Substitutions in a minibinder designed against the chemotaxis protein CheW

The target was CheW from an uncultured Jannaschia species, a coupling protein that links bacterial chemoreceptors to the kinase CheA. The sequence used may represent a single domain. The site consisted mainly of β-strands and adjoining loops, and it combined nonpolar side chains with several arginines.

Target sequence: MPPEAETLAAPAELYATVIVAGQDFCIDIKRVRENRRWSPTTTLPHAPHYLMGTMNLRGEVIPIIDLAALFGFARIEPTDRHVIVIIEHEEKIIGLAVEAVRRILSVTPDQIRDAPGAKRDTSTSCIRGLITTDGGVIRIISVGDVVSAMEEVL

Starting binder, 82 residues: MKKTYEVIVESDGEEITVTVVNILGYILLFMNRDEEDEDLLLFAVYPNESDELTEEEAISRAKDYVEDLFDVEVEVISYKEL

Predicted complex (target, then binder):
């Protein structure tokens, strides 16, 4: 039993990696409940361009957000390869439509960097930090900022 | 403490494999799908304050996950700790 090796490691956190507008992003798994394959949504009249509609999840109607559109990229054209990631923030449940969900990363605090200081509050991108991996840099989505951006339109 | 179970359930002659993992304060469930589709990882996340995962709980969670995801009834046909 080598207990000293275990006590020397920094505690890890888990992030799910997603593809948005062809780029790598990730979401803190503490904010994720589950994901599901895309299914057609019930559209809403006069909705913001990033609100794709709603779905029924176990009797609860939740909004589905085109995350690429919210970030200022071209709107997605959903296919059955797209994925809805179900997130929760302050008792609000929202679906995020993304192009893919690839894996769950175990990340230590030393791999996490703040976004450059001058741009931490860029709500249109909703990015709160970066993860450095041996494969490159992955942007961390701020679920709170995504929820806040949606509420500002309502 | 990390602990992993593999649970196989069946509906109408089709077998579905679910991996249930207790890791870092969470129970994660992974649906094993087509291995060639690297872009589609299906999973569910549950906080796990006890940091324990029994085989009975792994079996129950795997069954519930598949039944909810596909709106079907399934039977557990095997399980093992990995």
């Amino acid at each position: 039993m080598p207990p000293e090796a275990e006590t020397l490691a920094a505690p890890a956190e888990l992030y799910a990696t997603v593809i948005v507008a062809g780029q790598d992003f990730c979401i803190d798994i503490k904010r994720v409940r589950e994901n599901r394959r895309w299914s057609p949504t019930t559209t809403l009249p006069h909705a913001p361009h990033y609100l794709m509609g709603t779905m029924n999840l176990r009797g609860e109607v939740i909004p589905i957000i085109d995350l690429a559109a919210l970030f200022g990229f071209a709107r997605i054209e959903p296919t059955d390869r797209h994925v809805i990631v179900i997130i929760e923030h302050e008792e609000k449940i929202i679906g995020l439509a993304v192009e893919a969900v690839r894996r769950i990363l175990s990340v230590t605090p030393d791999q996490i960097r703040d976004a450059p200081g001058a741009k931490r509050d860029t709500s249109t991108s909703c990015i709160r930090g970066l993860i450095t991996t041996d494969g490159g840099v992955i942007r961390i989505i701020s679920v709170g900022d995504v929820v806040s951006a949606m509420e500002e339109v309502l | 403490m990390k602990k992993t179970y593999e649970v196989i359930v069946e509906s109408d002659g089709e077998e579905i494999t679910v991996t249930v993992v207790n890791i870092l304060g969470y129970i994660l469930l992974f649906m094993n799908r087509d291995e060639e589709d690297e872009d589609l990882l299906l999973f569910a996340v549950y906080p796990n304050e006890s940091d324990e995962l029994t085989e009975e709980e792994a079996i129950s969670r795997a069954k519930d996950y598949v039944e909810d995801l596909f709106d079907v009834e399934v039977e557990v046909i095997s399980y093992k700790e990995l």

All structures and outcomes described here were computed, and no affinity was measured. Each variant was made from the best design so far, termed the template, and compared with it. Substitutions always refer to the binder.

In V21T/R33H, neither binder Val21, in a strand, nor binder Arg33, in a loop, had held a steady contact with CheW. The pair was predicted to be advantageous and became the template. Thr21 also stayed out of contact, whereas His33 lay against target Arg37 and Arg81. Removing a positive charge near these arginines probably helped, although the substitutions were not tested separately.

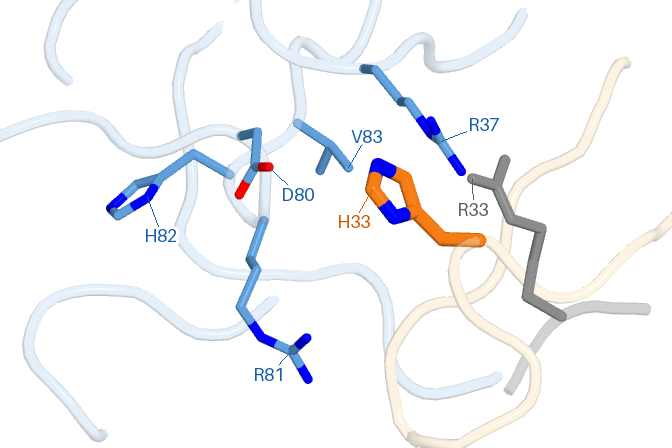
R33H near target Arg37, Arg81 and Val83, with the old binder overlaid on the new pose, the old side chain in gray, the new one in orange and target residues in blue. These views use one predicted model apiece and draw its polar contacts as dashes; only those that persist from model to model count as bonds in the text.

Y26D/L69M replaced a strand tyrosine that touched target Ile29 and a helix leucine that touched target Arg36. This variant was predicted to be damaging. Met69 still reached Arg36, but Asp26 made no stable contact, so the loss of aromatic cover over Ile29 may have contributed.

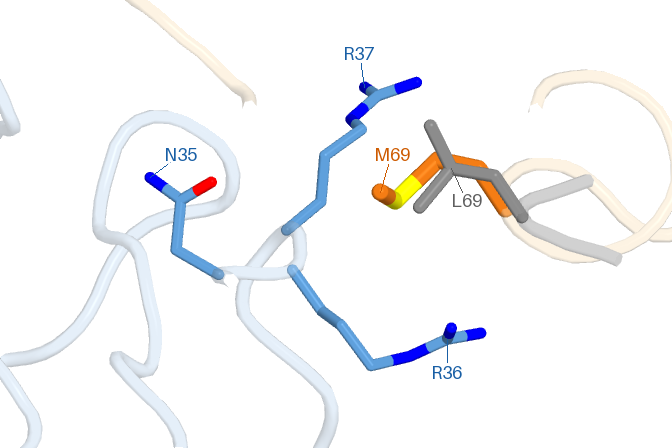
L69M beside target Asn35, Arg36 and Arg37.

L24R/F70M altered loop residue Leu24, which rested on target Ala12 and Leu14, and helix residue Phe70, which grazed target Arg37. The prediction was again damaging. Arg24 stayed on Ala12 and hydrogen-bonded to its backbone but left Leu14, while Met70 had no steady partner. The new bond may have been poor compensation for nonpolar packing.

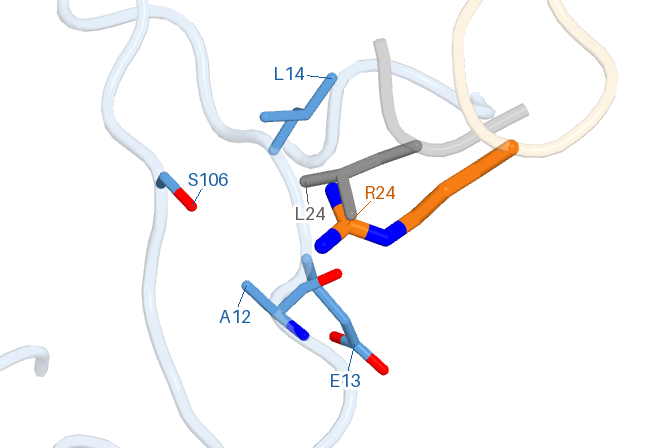
L24R with target Ala12, Glu13, Leu14 and Ser106.

F43I changed a residue in the binder's fourth strand that contacted target Val32, Asn35, Val101 and Ile104 and shared backbone hydrogen bonds with Asn35. It was predicted to be severely damaging, and the complex could not be modelled with confidence. A shorter, branched side chain presumably could not fill the space occupied by the ring.

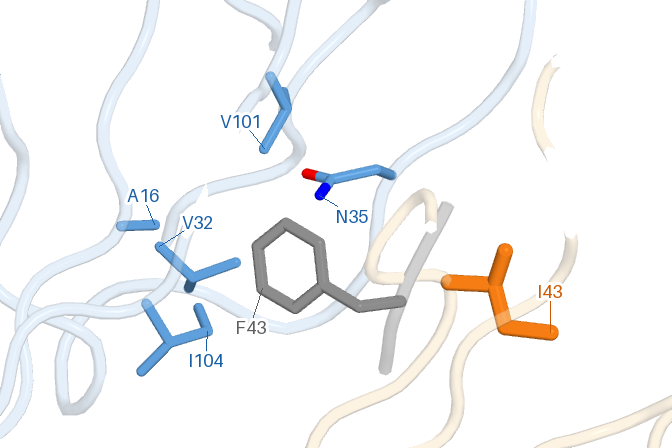
F43I among target Ala16, Val32, Asn35, Val101 and Ile104.

T17I, at a position in the second strand with no steady target contact, was predicted to be tolerated. Ile17 likewise stayed clear of CheW, consistent with the lack of change, and the template was retained.

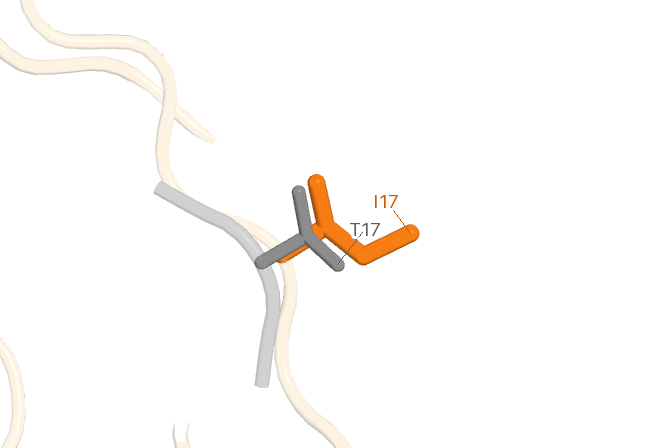
T17I, with no target residue near enough to be drawn.

L28V/L42N substituted two strand leucines, with Leu28 lying on target Ile104 and Leu42 on target Arg36 and Arg37. Together they were predicted to be highly damaging. No reliable pose emerged. Both substitutions reduced nonpolar surface, a plausible cause, but their shares could not be separated.

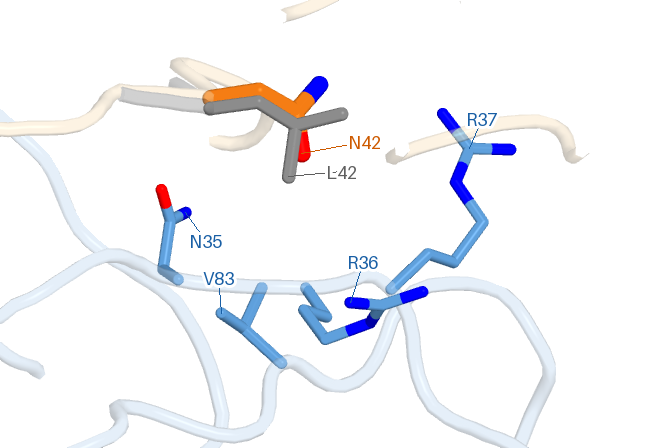
L42N near target Asn35, Arg36, Arg37 and Val83.

F70M alone, which removed the ring that brushed target Arg37, was predicted to be tolerated, with no appreciable change, and was not carried forward. Met70 made no lasting contact. The ring thus appeared dispensable, which pointed to L24R as the source of the damage in L24R/F70M.

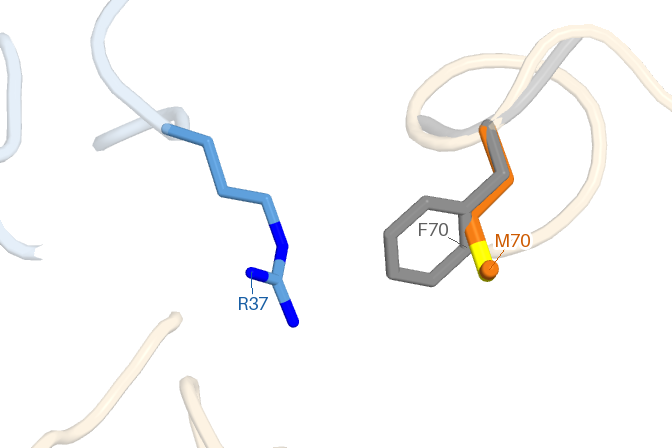
F70M and target Arg37.

L41Q affected the fourth strand, where Leu41 contacted target Val101 and Arg103 and its backbone bonded to target Asn35 and Val101. A strongly damaging effect was predicted. Gln41 kept only the bond to Asn35. A polar amide probably suited this nonpolar surface poorly, so that the backbone pairing was lost along with the packing.

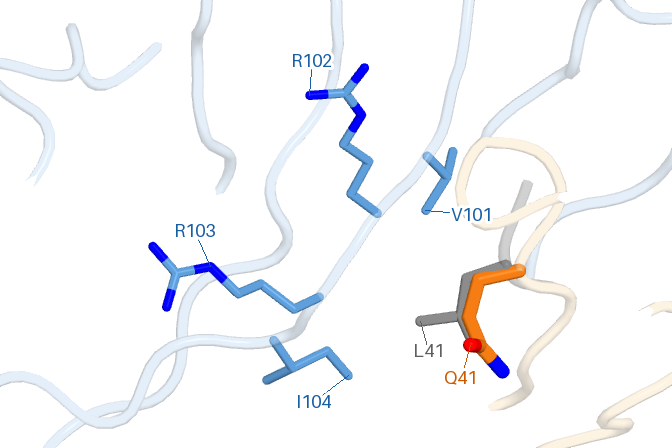
L41Q beside target Val101, Arg102, Arg103 and Ile104.

L24I/L69D exchanged the leucine on target Ala12 and Leu14 and the leucine on target Arg36. The combination was predicted to be very damaging. Ile24 had no steady contact, and Asp69 only skimmed Arg36, forming no salt bridge despite its opposite charge. Reduced packing at either position could explain the result.

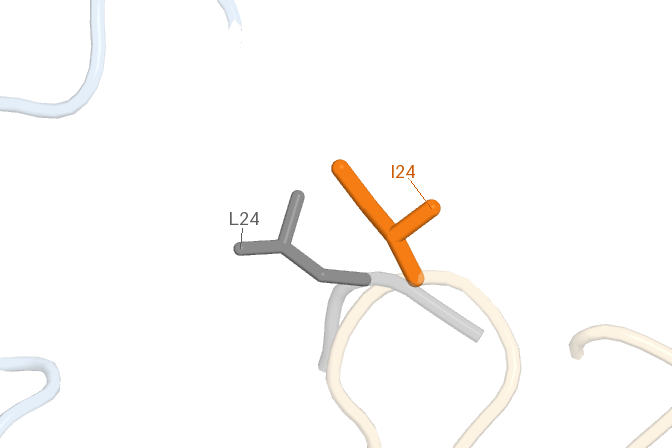
L24I, with the old binder overlaid on the new pose and no target residue within drawing range.

In H33F/L41Y, aromatic hydrocarbon replaced the imidazole beside target Arg37 and Arg81, and a phenol replaced the leucine on target Val101 and Arg103. This was predicted to be damaging. Phe33 contacted target Arg37 and Val83, while Tyr41 lost both its packing and its backbone bond with Val101. The tyrosine may have been too bulky for the leucine's place.

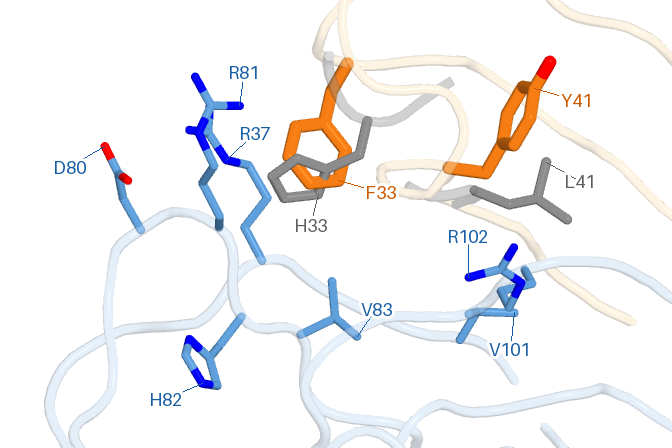
H33F/L41Y with target Arg37, Arg81, Val83, Val101 and Arg102.

L24I/L69Q revisited the binder's contacts with target Ala12, Leu14 and Arg36. It was predicted to be damaging, though less so than L24I/L69D. Ile24 merely grazed target Pro11, whereas Gln69 lay along Arg36 and hydrogen-bonded to the backbone of target Asn35. Since the two variants differed only at position 69, glutamine seemed to fit there better than the shorter, charged aspartate.

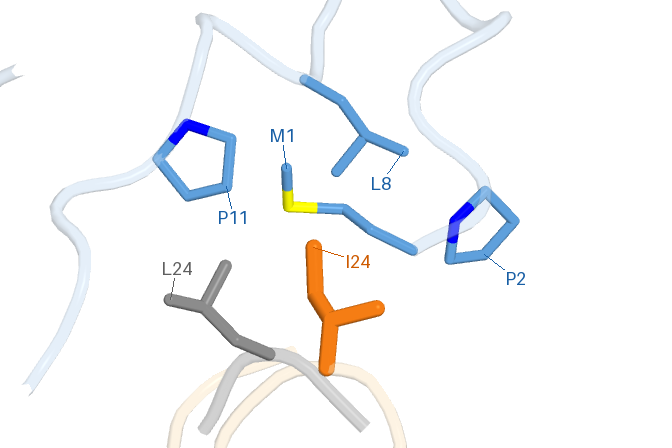
L24I near target Met1, Pro2, Leu8 and Pro11, with the old binder overlaid on the new pose.

D39L/L41Y changed a loop aspartate that touched target Arg102, together with the leucine on target Val101 and Arg103. The outcome was predicted to be damaging. Leu39 remained on Arg102, but Tyr41 contacted and hydrogen-bonded to target Arg81, and binder Leu40 took over the pairing with Val101. This suggested that the strand had shifted to accommodate the ring.

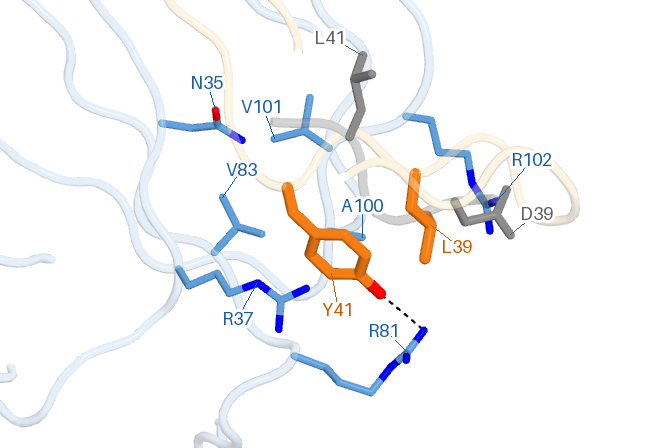
D39L/L41Y with target Asn35, Arg81, Val101 and Arg102.

L41N/L42M replaced adjacent leucines, one facing target Val101 and Arg103 and the other target Arg36 and Arg37. These changes were predicted to be severely damaging. Asn41 kept only its backbone bond to target Asn35, binder Leu40 again paired with Val101, and Met42 reached Arg36 but not Arg37. The resemblance to L41Q implicated the polar residue at position 41.

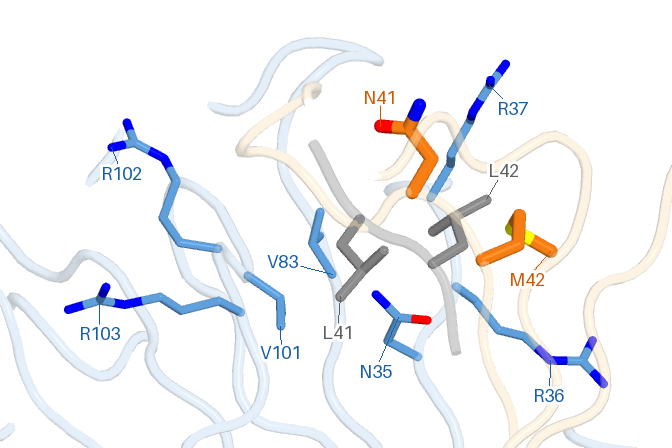
L41N/L42M beside target Asn35, Arg36, Arg37, Val101 and Arg103.

D39Y/F43M altered the aspartate beside target Arg102 and the phenylalanine among target Val32, Asn35, Val101 and Ile104. It was predicted to be damaging. Tyr39 made only glancing contacts with Val101 and Arg102. Met43 kept the backbone bonds to Asn35 and touched target Ile29, Val32 and Ile104, but not Val101, so its flexible chain may have been only a partial substitute for the ring.

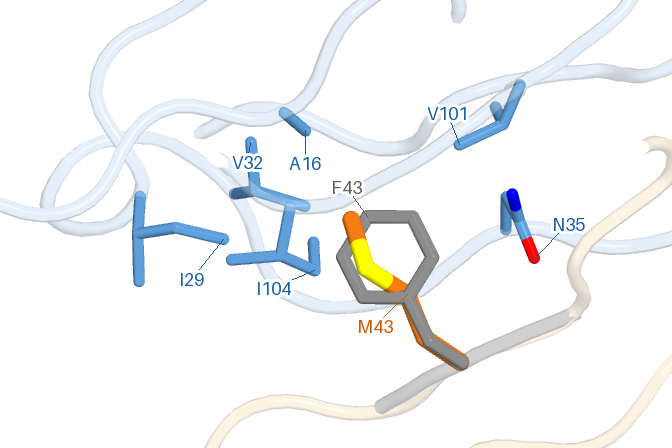
F43M among target Ala16, Ile29, Val32, Asn35, Val101 and Ile104.

L41I exchanged the leucine on target Val101 and Arg103 for its isomer. This substitution was predicted to be advantageous and entered the template. Ile41 preserved the backbone bonds to target Asn35 and Val101 and nestled against Val101, Arg102 and Ile104. Isoleucine retains the size and nonpolar character of leucine, and its β-branching favors strands, which may have steadied the pairing.

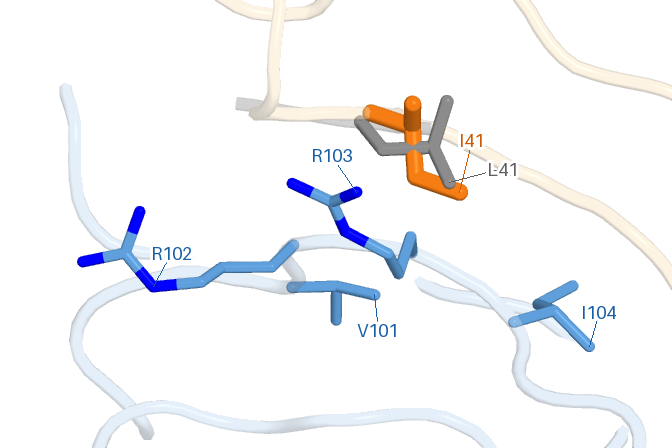
L41I against target Val101, Arg102, Arg103 and Ile104.

L40Y/L42E changed loop residue Leu40, now resting on target Ala100 and Arg102, and Leu42, on target Arg36 and Arg37. The pair was predicted to be highly damaging. Glu42 formed a salt bridge with Arg37 but lost the leucine's packing, Tyr40 made only marginal contacts, and binder His33 lost its hydrogen bonds to the target. One ion pair apparently could not offset these losses.

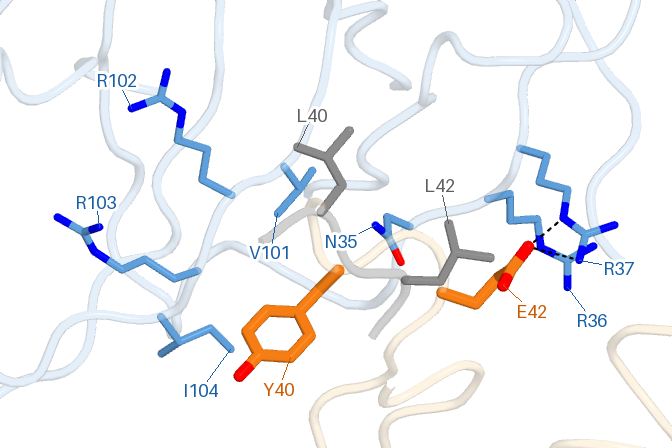
L40Y/L42E with target Asn35, Arg36, Arg37, Val101 and Arg102.

H33F/F43L replaced the histidine, now hydrogen-bonded to target Arg37 and Arg81, and the phenylalanine surrounded by target Ala16, Val32, Asn35, Val101 and Ile104. The prediction was strongly damaging, and no trustworthy pose was obtained. Phe33 had been compatible with a pose earlier, and F43I alone had not, so loss of the Phe43 ring was the likelier cause.

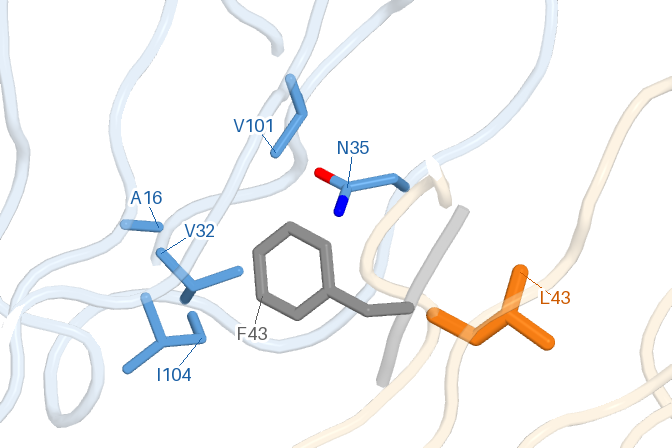
F43L among target Ala16, Val32, Asn35, Val101 and Ile104.

L40N/F70E substituted the leucine on target Ala100 and Arg102 and the phenylalanine that brushed target Arg37. It was predicted to be advantageous and became the template. Asn40 stayed on Ala100 and hydrogen-bonded to the backbones of target Arg81 and Val101, while Glu70 formed a salt bridge with Arg37. Either could have helped, and unlike Glu42, this glutamate displaced no substantial packing.

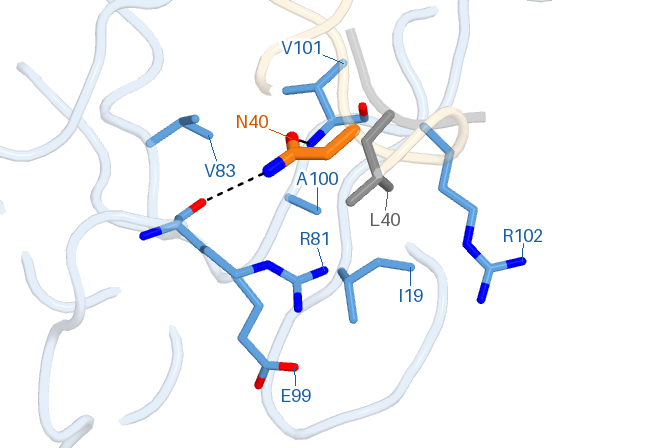
L40N near target Arg81, Val83, Ala100, Val101 and Arg102.

The best design overall carried V21T/R33H/L40N/L41I/F70E. It was predicted to be far better than the starting binder, and its interface was modelled with confidence.

Final binder: MKKTYEVIVESDGEEITVTVTNILGYILLFMNHDEEDEDNILFAVYPNESDELTEEEAISRAKDYVEDLEDVEVEVISYKEL

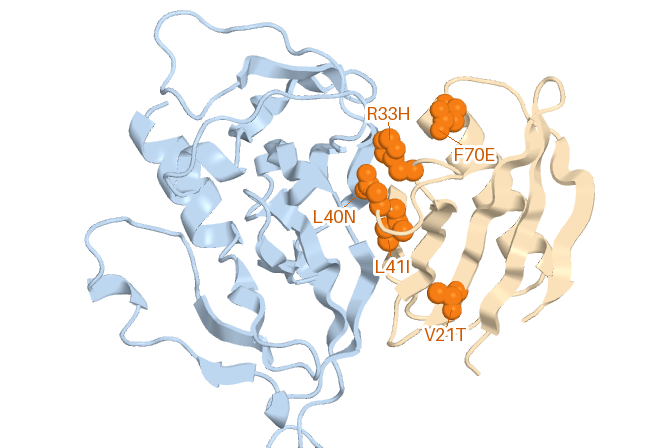
The final complex, with CheW in pale blue, the binder in pale orange and side chains that differ from the start as orange spheres.

The predictions favored a binder strand whose backbone paired with target Arg33, Asn35 and Val101. On that strand, they favored phenylalanine at position 43 to fill the pocket around target Val32, Val101 and Ile104, and isoleucine at 41, with leucine next best. Aliphatic replacements at 43 and amide or tyrosine side chains at 41 fared poorly. Evidence from paired substitutions also supported retaining binder Leu24 on target Ala12 and Leu14, Tyr26 on target Ile29, Leu28 on target Ile104, and Leu42 and Leu69 along target Arg36.

Around this core, the predictions favored polar groups matched to the target's arginines and exposed backbone, namely binder His33, Asn40 and Glu70, although none was tested alone. These accompanied the existing salt bridges from binder Asp37 to target Arg81 and from binder Asp68 to target Arg36 and Arg58. Acidic residues were favored where they added an interaction at little cost, and disfavored in variants where they replaced a well-packed side chain, even beside an arginine.